# Substitutions in a nanobody against a VapC ribonuclease

The target was a VapC toxin family PIN domain ribonuclease from Burkholderiales: MEPAVSLFLDACTLIYRFEGAAPFRTAAVDLLAQLTAPQASAELLVSRLSVLECRVKPLREGNAALLKRYDDFFAAVRIVELSAVVVDAATQLRARYGLKTPDALQAACAFAASERPVFVTADAGFTKVAGLDVRLISQV

The starting nanobody was: QLQLVESGGGLVQAGGSLRLSCTASGSAAVMGWFRQGPGKEREFVAVIDVFLGGIYYVDSVKGRFTISRDNAKNTLYLQMNSLKSEDTAVYYCAAKKRLIPYFDYWGKGTRVTVSS

In silico complex, binder last:
């Protein structure tokens, strides 16, 4: 059995996909469709931090429909927890690459799931991280 | 546990059309149609990703088949136009509740026969 590709989505990718305006939403849809085509054999992953980040705005605004869309998605995806091991790895990534703490946690979660994670983001700052196969949403 | 029930298969002349339906007992993250022709391996036909928005077709059906969903009824459709003898197969509805690399829920299939 061929190993599945670990496709890690950071919070900005999810926000663009579920609530972004054009052209940001369209760019996220297009890239994600390319990466999740049936022949790609991908397993999707997110961090527990993204559960926090995506839910803040719909909770603040009372947007029950958007909150349900996120919660349904999170029930279907593998969630990487912010364990002590992840925090230690994020510490090293922040020290080495100068990533801000949320970004370091996202990258650390991706590495906890796979040796060679494919990492989908809109933030080019991740491209400096060795071993992270960064796939950029068309930027603004 | 997700249950999938297909309908709409049958015998049709080449060039004709059929519409397959698949009713799901609950929501799914990804749904699609697969088919297995005589002596062949099962192949995907069309897939729709409910959360991420992708719609995919195998090349041999592009322009002829259209996948769609009725979210209110948890029903997946496959509109098959311009049918060819090579489209003869058992068509299976498939689904994933989780975003994993394989489909883990399958219908029993509905037979489509395209005669010359």
């Amino acid at each position: 059995m061929e190993p599945a590709v670990s496709l890690f989505l950071d919070a900005c990718t999810l926000i663009y996909r579920f609530e972004g305006a054009a052209p940001f939403r369209t760019a996220a849809v297009d890239l994600l469709a390319q990466l999740t085509a049936p022949q790609a054999s991908a397993e999707l992953l997110v961090s527990r931090l993204s559960v926090l980040e995506c839910r803040v705005k719909p909770l603040r605004e009372g947007n029950a429909a958007l909150l349900k869309r996120y919660d349904d998605f999170f029930a279907a995806v593998r969630i990487v927890e912010l364990s002590a091991v992840v925090v230690d790895a994020a510490t090293q990534l922040r020290a080495r690459y100068g990533l801000k703490t949320p970004d370091a946690l996202q990258a650390a979660c991706a590495f906890a799931a796979s040796e060679r994670p494919v990492f989908v983001t809109a933030d080019a700052g991740f491209t400096k991280v060795a071993g992270l196969d960064v796939r950029l949403i068309s930027q603004v | 546990q997700l249950q999938l029930v297909e309908s709409g298969g049958g015998l049709v002349q080449a060039g004709g059309s059929l519409r397959l339906s698949c009713t799901a007992s609950g929501s799914a993250a990804v749904m699609g149609w697969f088919r297995q022709g005589p002596g062949k391996e099962r192949e995907f036909v069309a897939v729709i990703d409910v959360f991420l928005g992708g719609i995919y077709y195998v090349d041999s059906v592009k322009g002829r088949f259209t996948i769609s969903r009725d979210n209110a009824k948890n029903t997946l459709y496959l509109q098959m136009n311009s049918l060819k003898s090579e489209d003869t197969a058992v068509y299976y509805c498939a689904a994933k509740k989780r975003l994993i690399p394989y489909f883990d829920y399958w219908g029993k299939g509905t037979r489509v026969t395209v005669s010359s």

Residues are numbered sequentially along each chain, not by an antibody scheme. All structures and outcomes were computed, and none was confirmed by experiment.

The site combined hydrophobic side chains, notably target Leu44, Phe73 and Ala76, with backbone open to hydrogen bonding. Nanobody Phe51 and Leu52 reached it from the CDR2 loop, and Leu99 from CDR3. Nearby, nanobody Phe44, Val47 and Tyr56 gathered around target Pro38, while nanobody Pro101 lay against target Ala4, Ser41 and Glu43.

Each mutant was built on and compared with the running best, initially the starting nanobody.

## Ile100Phe

Ile100Phe, in CDR3, gave a large predicted loss. Isoleucine had only grazed target Ala42, yet with phenylalanine the nanobody could not be placed reliably. That slight contact did not explain the loss.

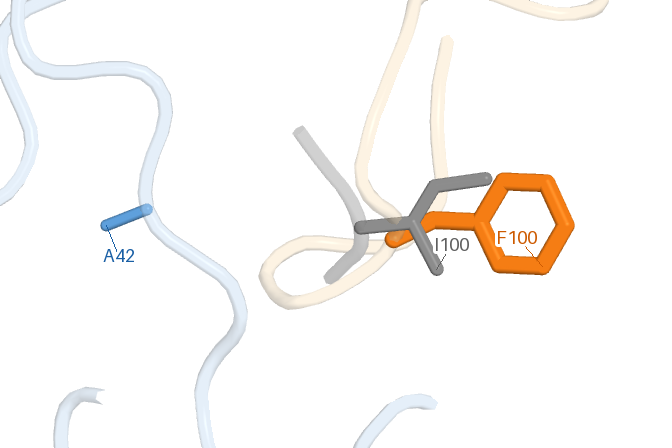
Ile100Phe overlaid on the earlier pose by target Ala42, with the old side chain gray, the new one orange and target residues blue. Dashes in these pictures mark polar contacts in a single prediction; the text follows the consensus of the predictions, so the two can differ.

## Phe51Lys

Phe51Lys was predicted to weaken binding greatly. Phenylalanine had rested against target Asp72, Phe73 and Ala76, with its backbone hydrogen-bonded to target Arg17. Lysine left no dependable pose, perhaps because burying a charge on this partly nonpolar surface is costly.

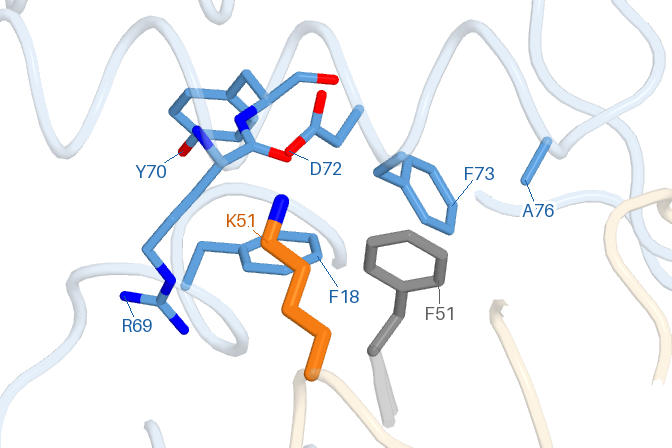
Phe51Lys overlaid on the earlier pose near target Asp72, Phe73 and Ala76.

## Leu52Pro/Ile100Leu

With Leu52Pro/Ile100Leu, the modelled interaction got much weaker. Nanobody Leu52 had touched target Leu44 and made a backbone hydrogen bond to target Arg17, whereas the mutant's placement was uncertain. Proline restricts the backbone and may have distorted CDR2, but neither substitution was tested alone.

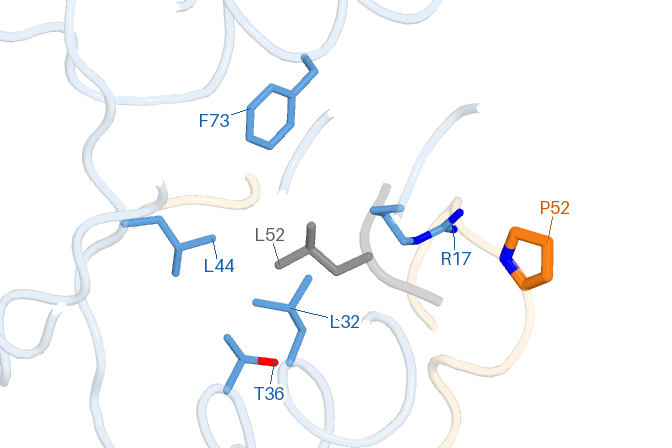
Leu52Pro overlaid on the earlier pose near target Arg17, Leu44 and Phe73.

## Phe51Leu/Arg98Gly

Phe51Leu/Arg98Gly produced a large predicted loss. It removed both the ring beside target Phe73 and a CDR3 arginine that skimmed target Ala75 through Arg78. No reliable pose emerged, and this pair alone could not show which change was responsible.

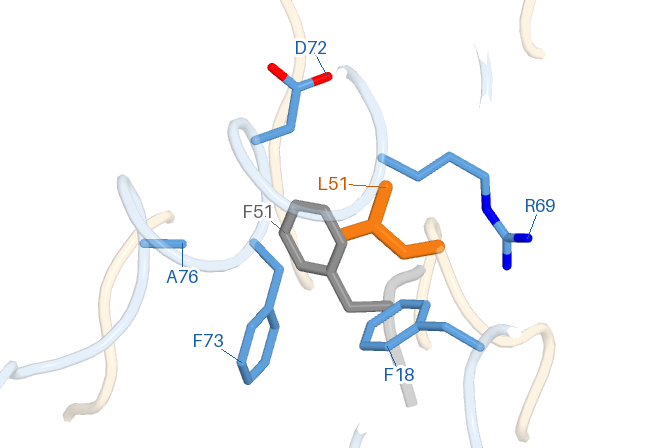
Phe51Leu overlaid on the earlier pose near target Asp72, Phe73 and Ala76.

## Arg98Leu

Arg98Leu was predicted to weaken binding. Leucine settled against target Ala76, replacing arginine's light contact with target Ala75 through Arg78. A long side chain with a polar tip may suit this stretch better than a purely hydrophobic one.

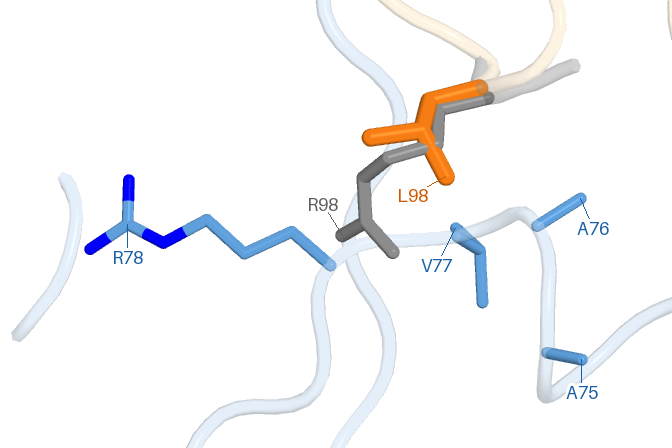
Arg98Leu beside target Ala75, Ala76, Val77 and Arg78.

## Arg98Gly

On its own, Arg98Gly made the modelled interaction far weaker, with no trustworthy pose. Glycine removed the side chain near target Ala76 and may also have loosened CDR3. This substitution could therefore have accounted for the loss with Phe51Leu/Arg98Gly.

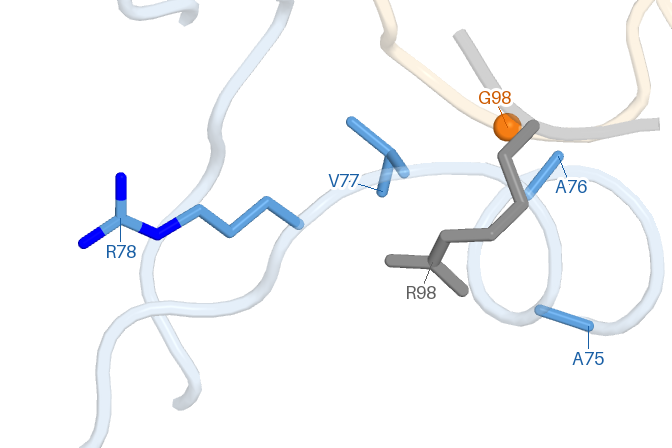
Arg98Gly overlaid on the earlier pose beside target Ala75 through Arg78.

## Phe51Leu/Tyr56Arg

A large predicted loss followed Phe51Leu/Tyr56Arg. Nanobody Tyr56 had covered target Ala33, Ala37 and Pro38 while hydrogen-bonding to target Thr36 and the Ala33 backbone. The mutant had no clear placement. Arginine may fit those small nonpolar residues poorly, though its effect was not isolated.

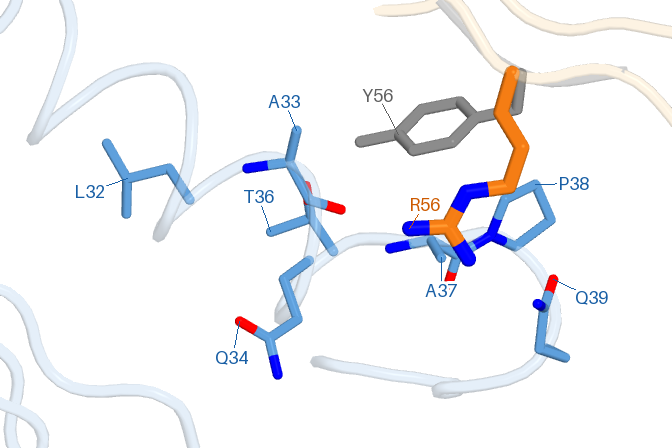
Tyr56Arg overlaid on the earlier pose near target Ala33, Thr36, Ala37 and Pro38.

## Arg98Ile

Arg98Ile was predicted to weaken binding sharply. Unlike leucine, isoleucine gave no dependable arrangement against target Ala76. Branching next to the backbone may have added a penalty to the loss of arginine's reach.

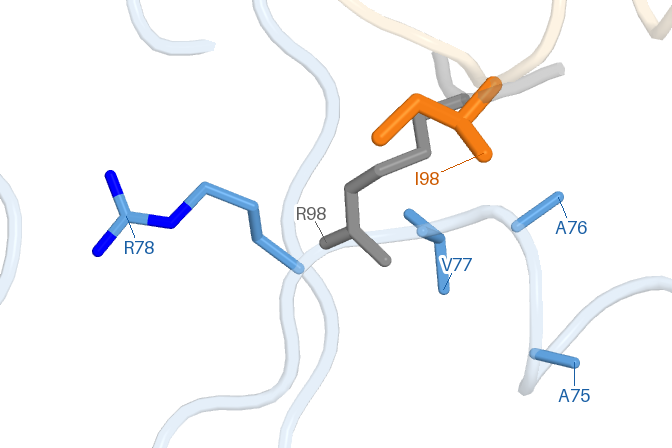
Arg98Ile beside target Ala75 through Arg78.

## Phe51Leu

Alone, Phe51Leu gave a predicted gain and became the running best. Leucine kept the contact with target Asp72 but gave up those with target Arg17, Phe73 and Ala76. Nanobody Leu52 shifted from target Leu44 to Phe73, and nanobody Leu99 stopped packing against target Ala76.

A smaller, still nonpolar side chain may have let CDR2 settle more comfortably. Both earlier pairs containing Phe51Leu had masked its benefit.

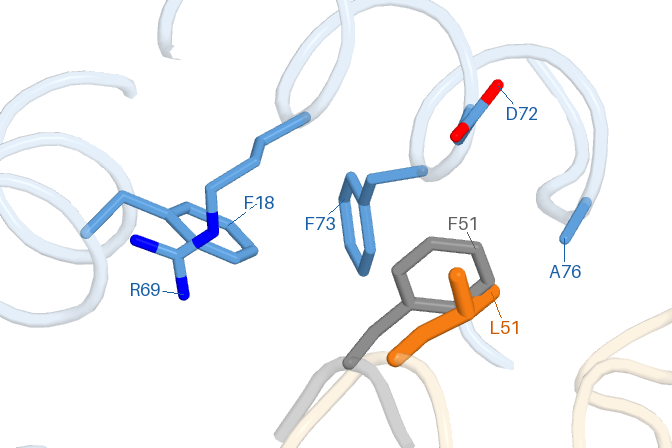
Phe51Leu among target Phe18, Arg69, Asp72, Phe73 and Ala76.

## Arg98Thr

Added to Phe51Leu, Arg98Thr caused a large predicted loss. Arginine had by now rested against target Ala76, whereas threonine left the pose uncertain. Polarity on a short, branched side chain apparently could not replace it.

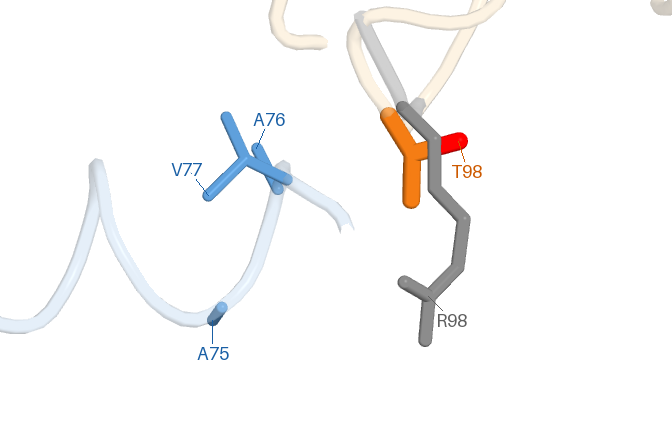
Arg98Thr beside target Ala75, Ala76 and Val77.

## Arg98Leu/Leu99Val

The modelled interaction became much weaker with Arg98Leu/Leu99Val, and no reliable pose remained. Nanobody Leu99 had formed backbone-to-backbone hydrogen bonds with target Leu44 and Ala76 and nestled against target Leu44, Phe73 and Val77. Valine may have been too short, but Arg98Leu had already been unfavorable alone.

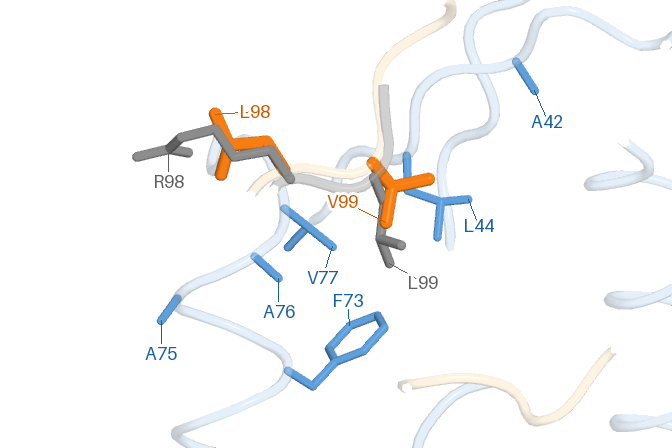
Arg98Leu/Leu99Val near target Leu44, Phe73, Ala76 and Val77.

## Tyr102Pro

Tyr102Pro was predicted to weaken binding greatly. Neither residue touched the target consistently, and new contacts appeared between nanobody Tyr56 and target Thr36 and between nanobody Ile100 and target Glu43. These did not explain the loss, though proline may have strained CDR3.

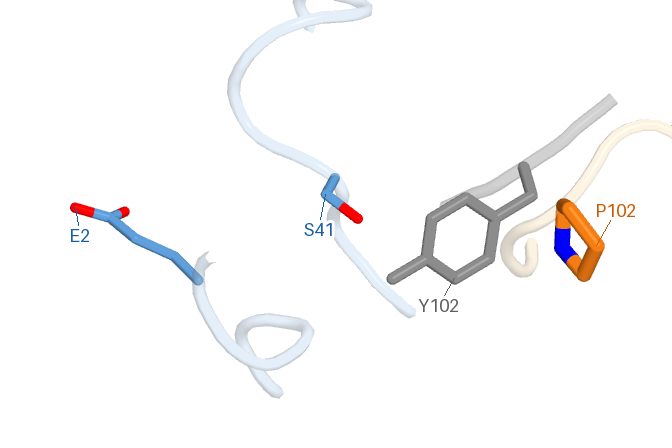
Tyr102Pro with target Glu2 and Ser41.

## Tyr56Ile

Tyr56Ile brought a predicted loss. Isoleucine still touched target Ala33 and Ala37 but lost target Pro38 and both hydrogen bonds, although nanobody Leu99 regained packing with target Ala76. Hydrophobic bulk seemed an incomplete substitute for tyrosine's ring and hydroxyl.

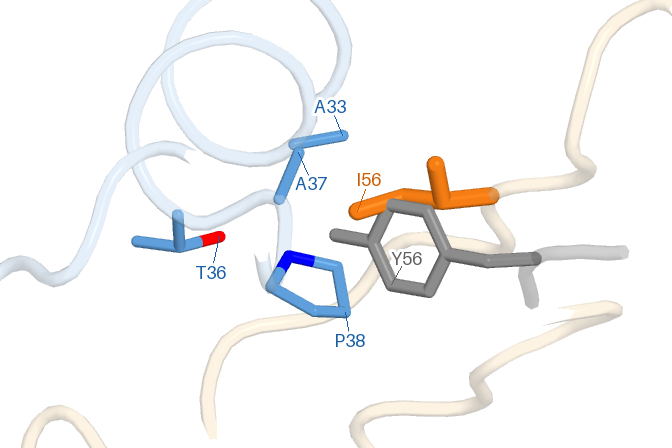
Tyr56Ile beside target Ala33, Thr36, Ala37 and Pro38.

## Val50Leu

Val50Leu was predicted to strengthen binding and joined Phe51Leu in the running best. Neither side chain at this CDR2 position made a lasting target contact, so contacts did not explain the gain. Leucine may have supported the loop from within.

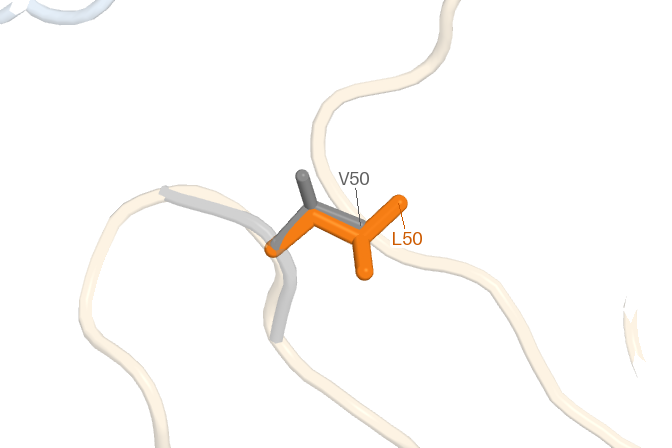
Val50Leu, with no target residue close enough to draw.

## Asp49Asn/Leu99Tyr

With Asp49Asn/Leu99Tyr, the modelled interaction got stronger, and both substitutions were carried forward. Asparagine removed a negative charge but, like aspartate, only brushed target Thr36. Tyrosine kept both backbone hydrogen bonds and the packing with target Leu44 and Phe73, while trading target Val77 for Ala76.

Nanobody Leu52 also reached target Phe18, and nanobody Tyr56 lost its hydrogen bond to target Thr36. The new ring may have filled the hydrophobic patch better, but neither substitution could be credited separately.

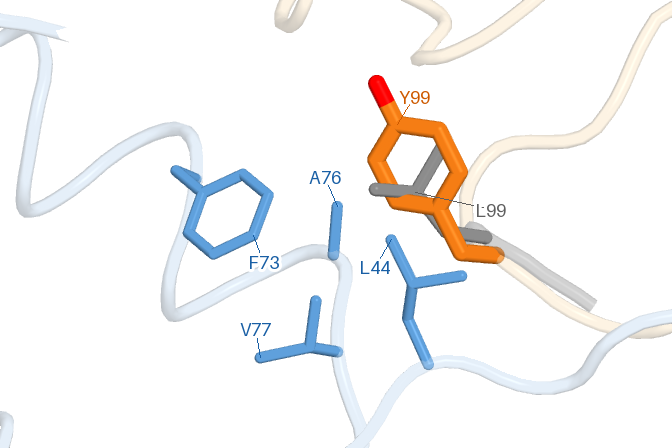
Leu99Tyr among target Leu44, Phe73, Ala76 and Val77.

## Pro101Val

Pro101Val led to a large predicted loss. Proline had touched target Ala4, Ser41 and Ala42, and valine lost the last of these. Nanobody Tyr99 also lost its backbone bond to target Leu44 and its packing with target Phe73. Contacts gained around CDR2 did not compensate, suggesting that proline's rigidity had held CDR3 in position.

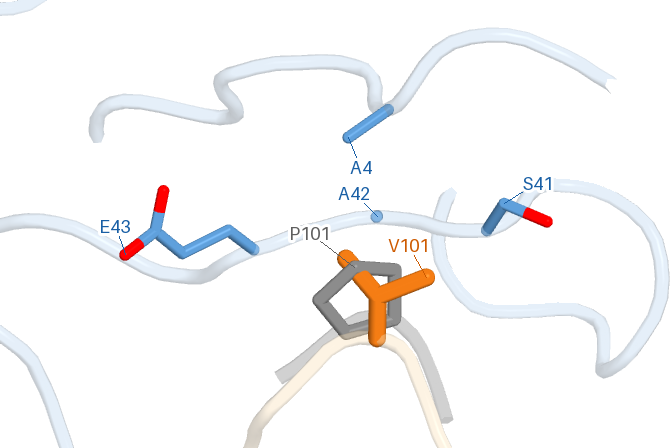
Pro101Val near target Ala4, Ser41, Ala42 and Glu43.

## Pro101Tyr

Pro101Tyr was predicted to weaken binding severely. Tyrosine kept target Ser41 and Ala42 and exchanged target Ala4 for Glu2 and Pro3, while nanobody Tyr56 regained its bond to target Thr36. Extra reach apparently could not replace proline's backbone constraint.

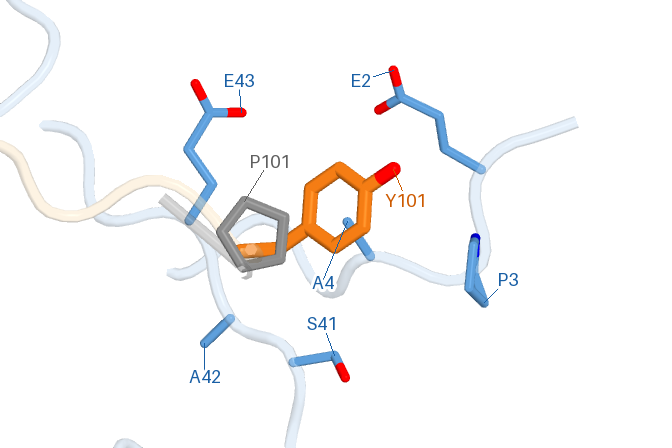
Pro101Tyr near target Glu2, Pro3, Ala4, Ser41 and Ala42.

## Tyr99Gln

Tyr99Gln weakened the modelled interaction. Glutamine kept both backbone bonds, added a hydrogen bond to the target's Ala42 backbone and touched target Thr36 and Leu44. However, it no longer packed against target Phe73 or Ala76, and nanobody Leu52 moved from target Phe18 to Leu32 and Leu44. Covering the hydrophobic patch seemed to matter more than an added polar bond.

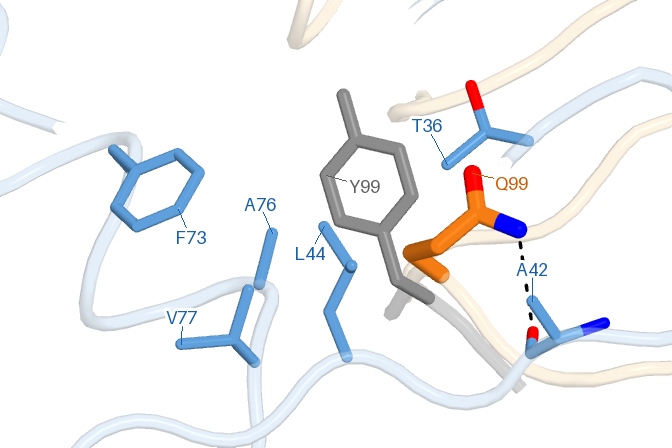
Tyr99Gln among target Thr36, Ala42, Leu44, Phe73 and Ala76.

## The final design and the target's preferences

The overall best was Asp49Asn/Val50Leu/Phe51Leu/Leu99Tyr, a large predicted gain over the start, with a confidently modelled interface.

Its sequence was: QLQLVESGGGLVQAGGSLRLSCTASGSAAVMGWFRQGPGKEREFVAVINLLLGGIYYVDSVKGRFTISRDNAKNTLYLQMNSLKSEDTAVYYCAAKKRYIPYFDYWGKGTRVTVSS

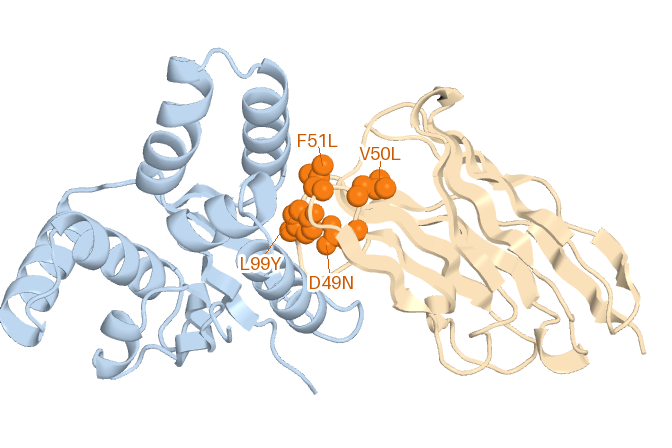
The final complex, with the target pale blue, the nanobody pale orange and the Asp49Asn/Val50Leu/Phe51Leu/Leu99Tyr side chains as orange spheres.

The predictions favored nonpolar packing around target Phe73, anchored by backbone hydrogen bonds. Nanobody Leu51 and Leu52 supplied aliphatic side chains, with the Leu52 backbone bonded to target Arg17. Nanobody position 99 suited a large, mostly hydrophobic residue whose backbone paired with target Leu44 and Ala76. Its tyrosine was favored together with nanobody Asn49, and nanobody Leu50 helped without steady target contact.

Around this core, the predictions favored keeping nanobody Phe44, Val47 and Tyr56 at target Pro38, although only the tyrosine was varied. They also favored the long nanobody Arg98, which ended up hydrogen-bonded to the target's Val77 backbone, and the rigid nanobody Pro101. The nanobody changes to avoid were lysine at 51, isoleucine at 56, shorter side chains at 98, glutamine at 99, phenylalanine at 100, and removing proline from 101 or introducing it at 102.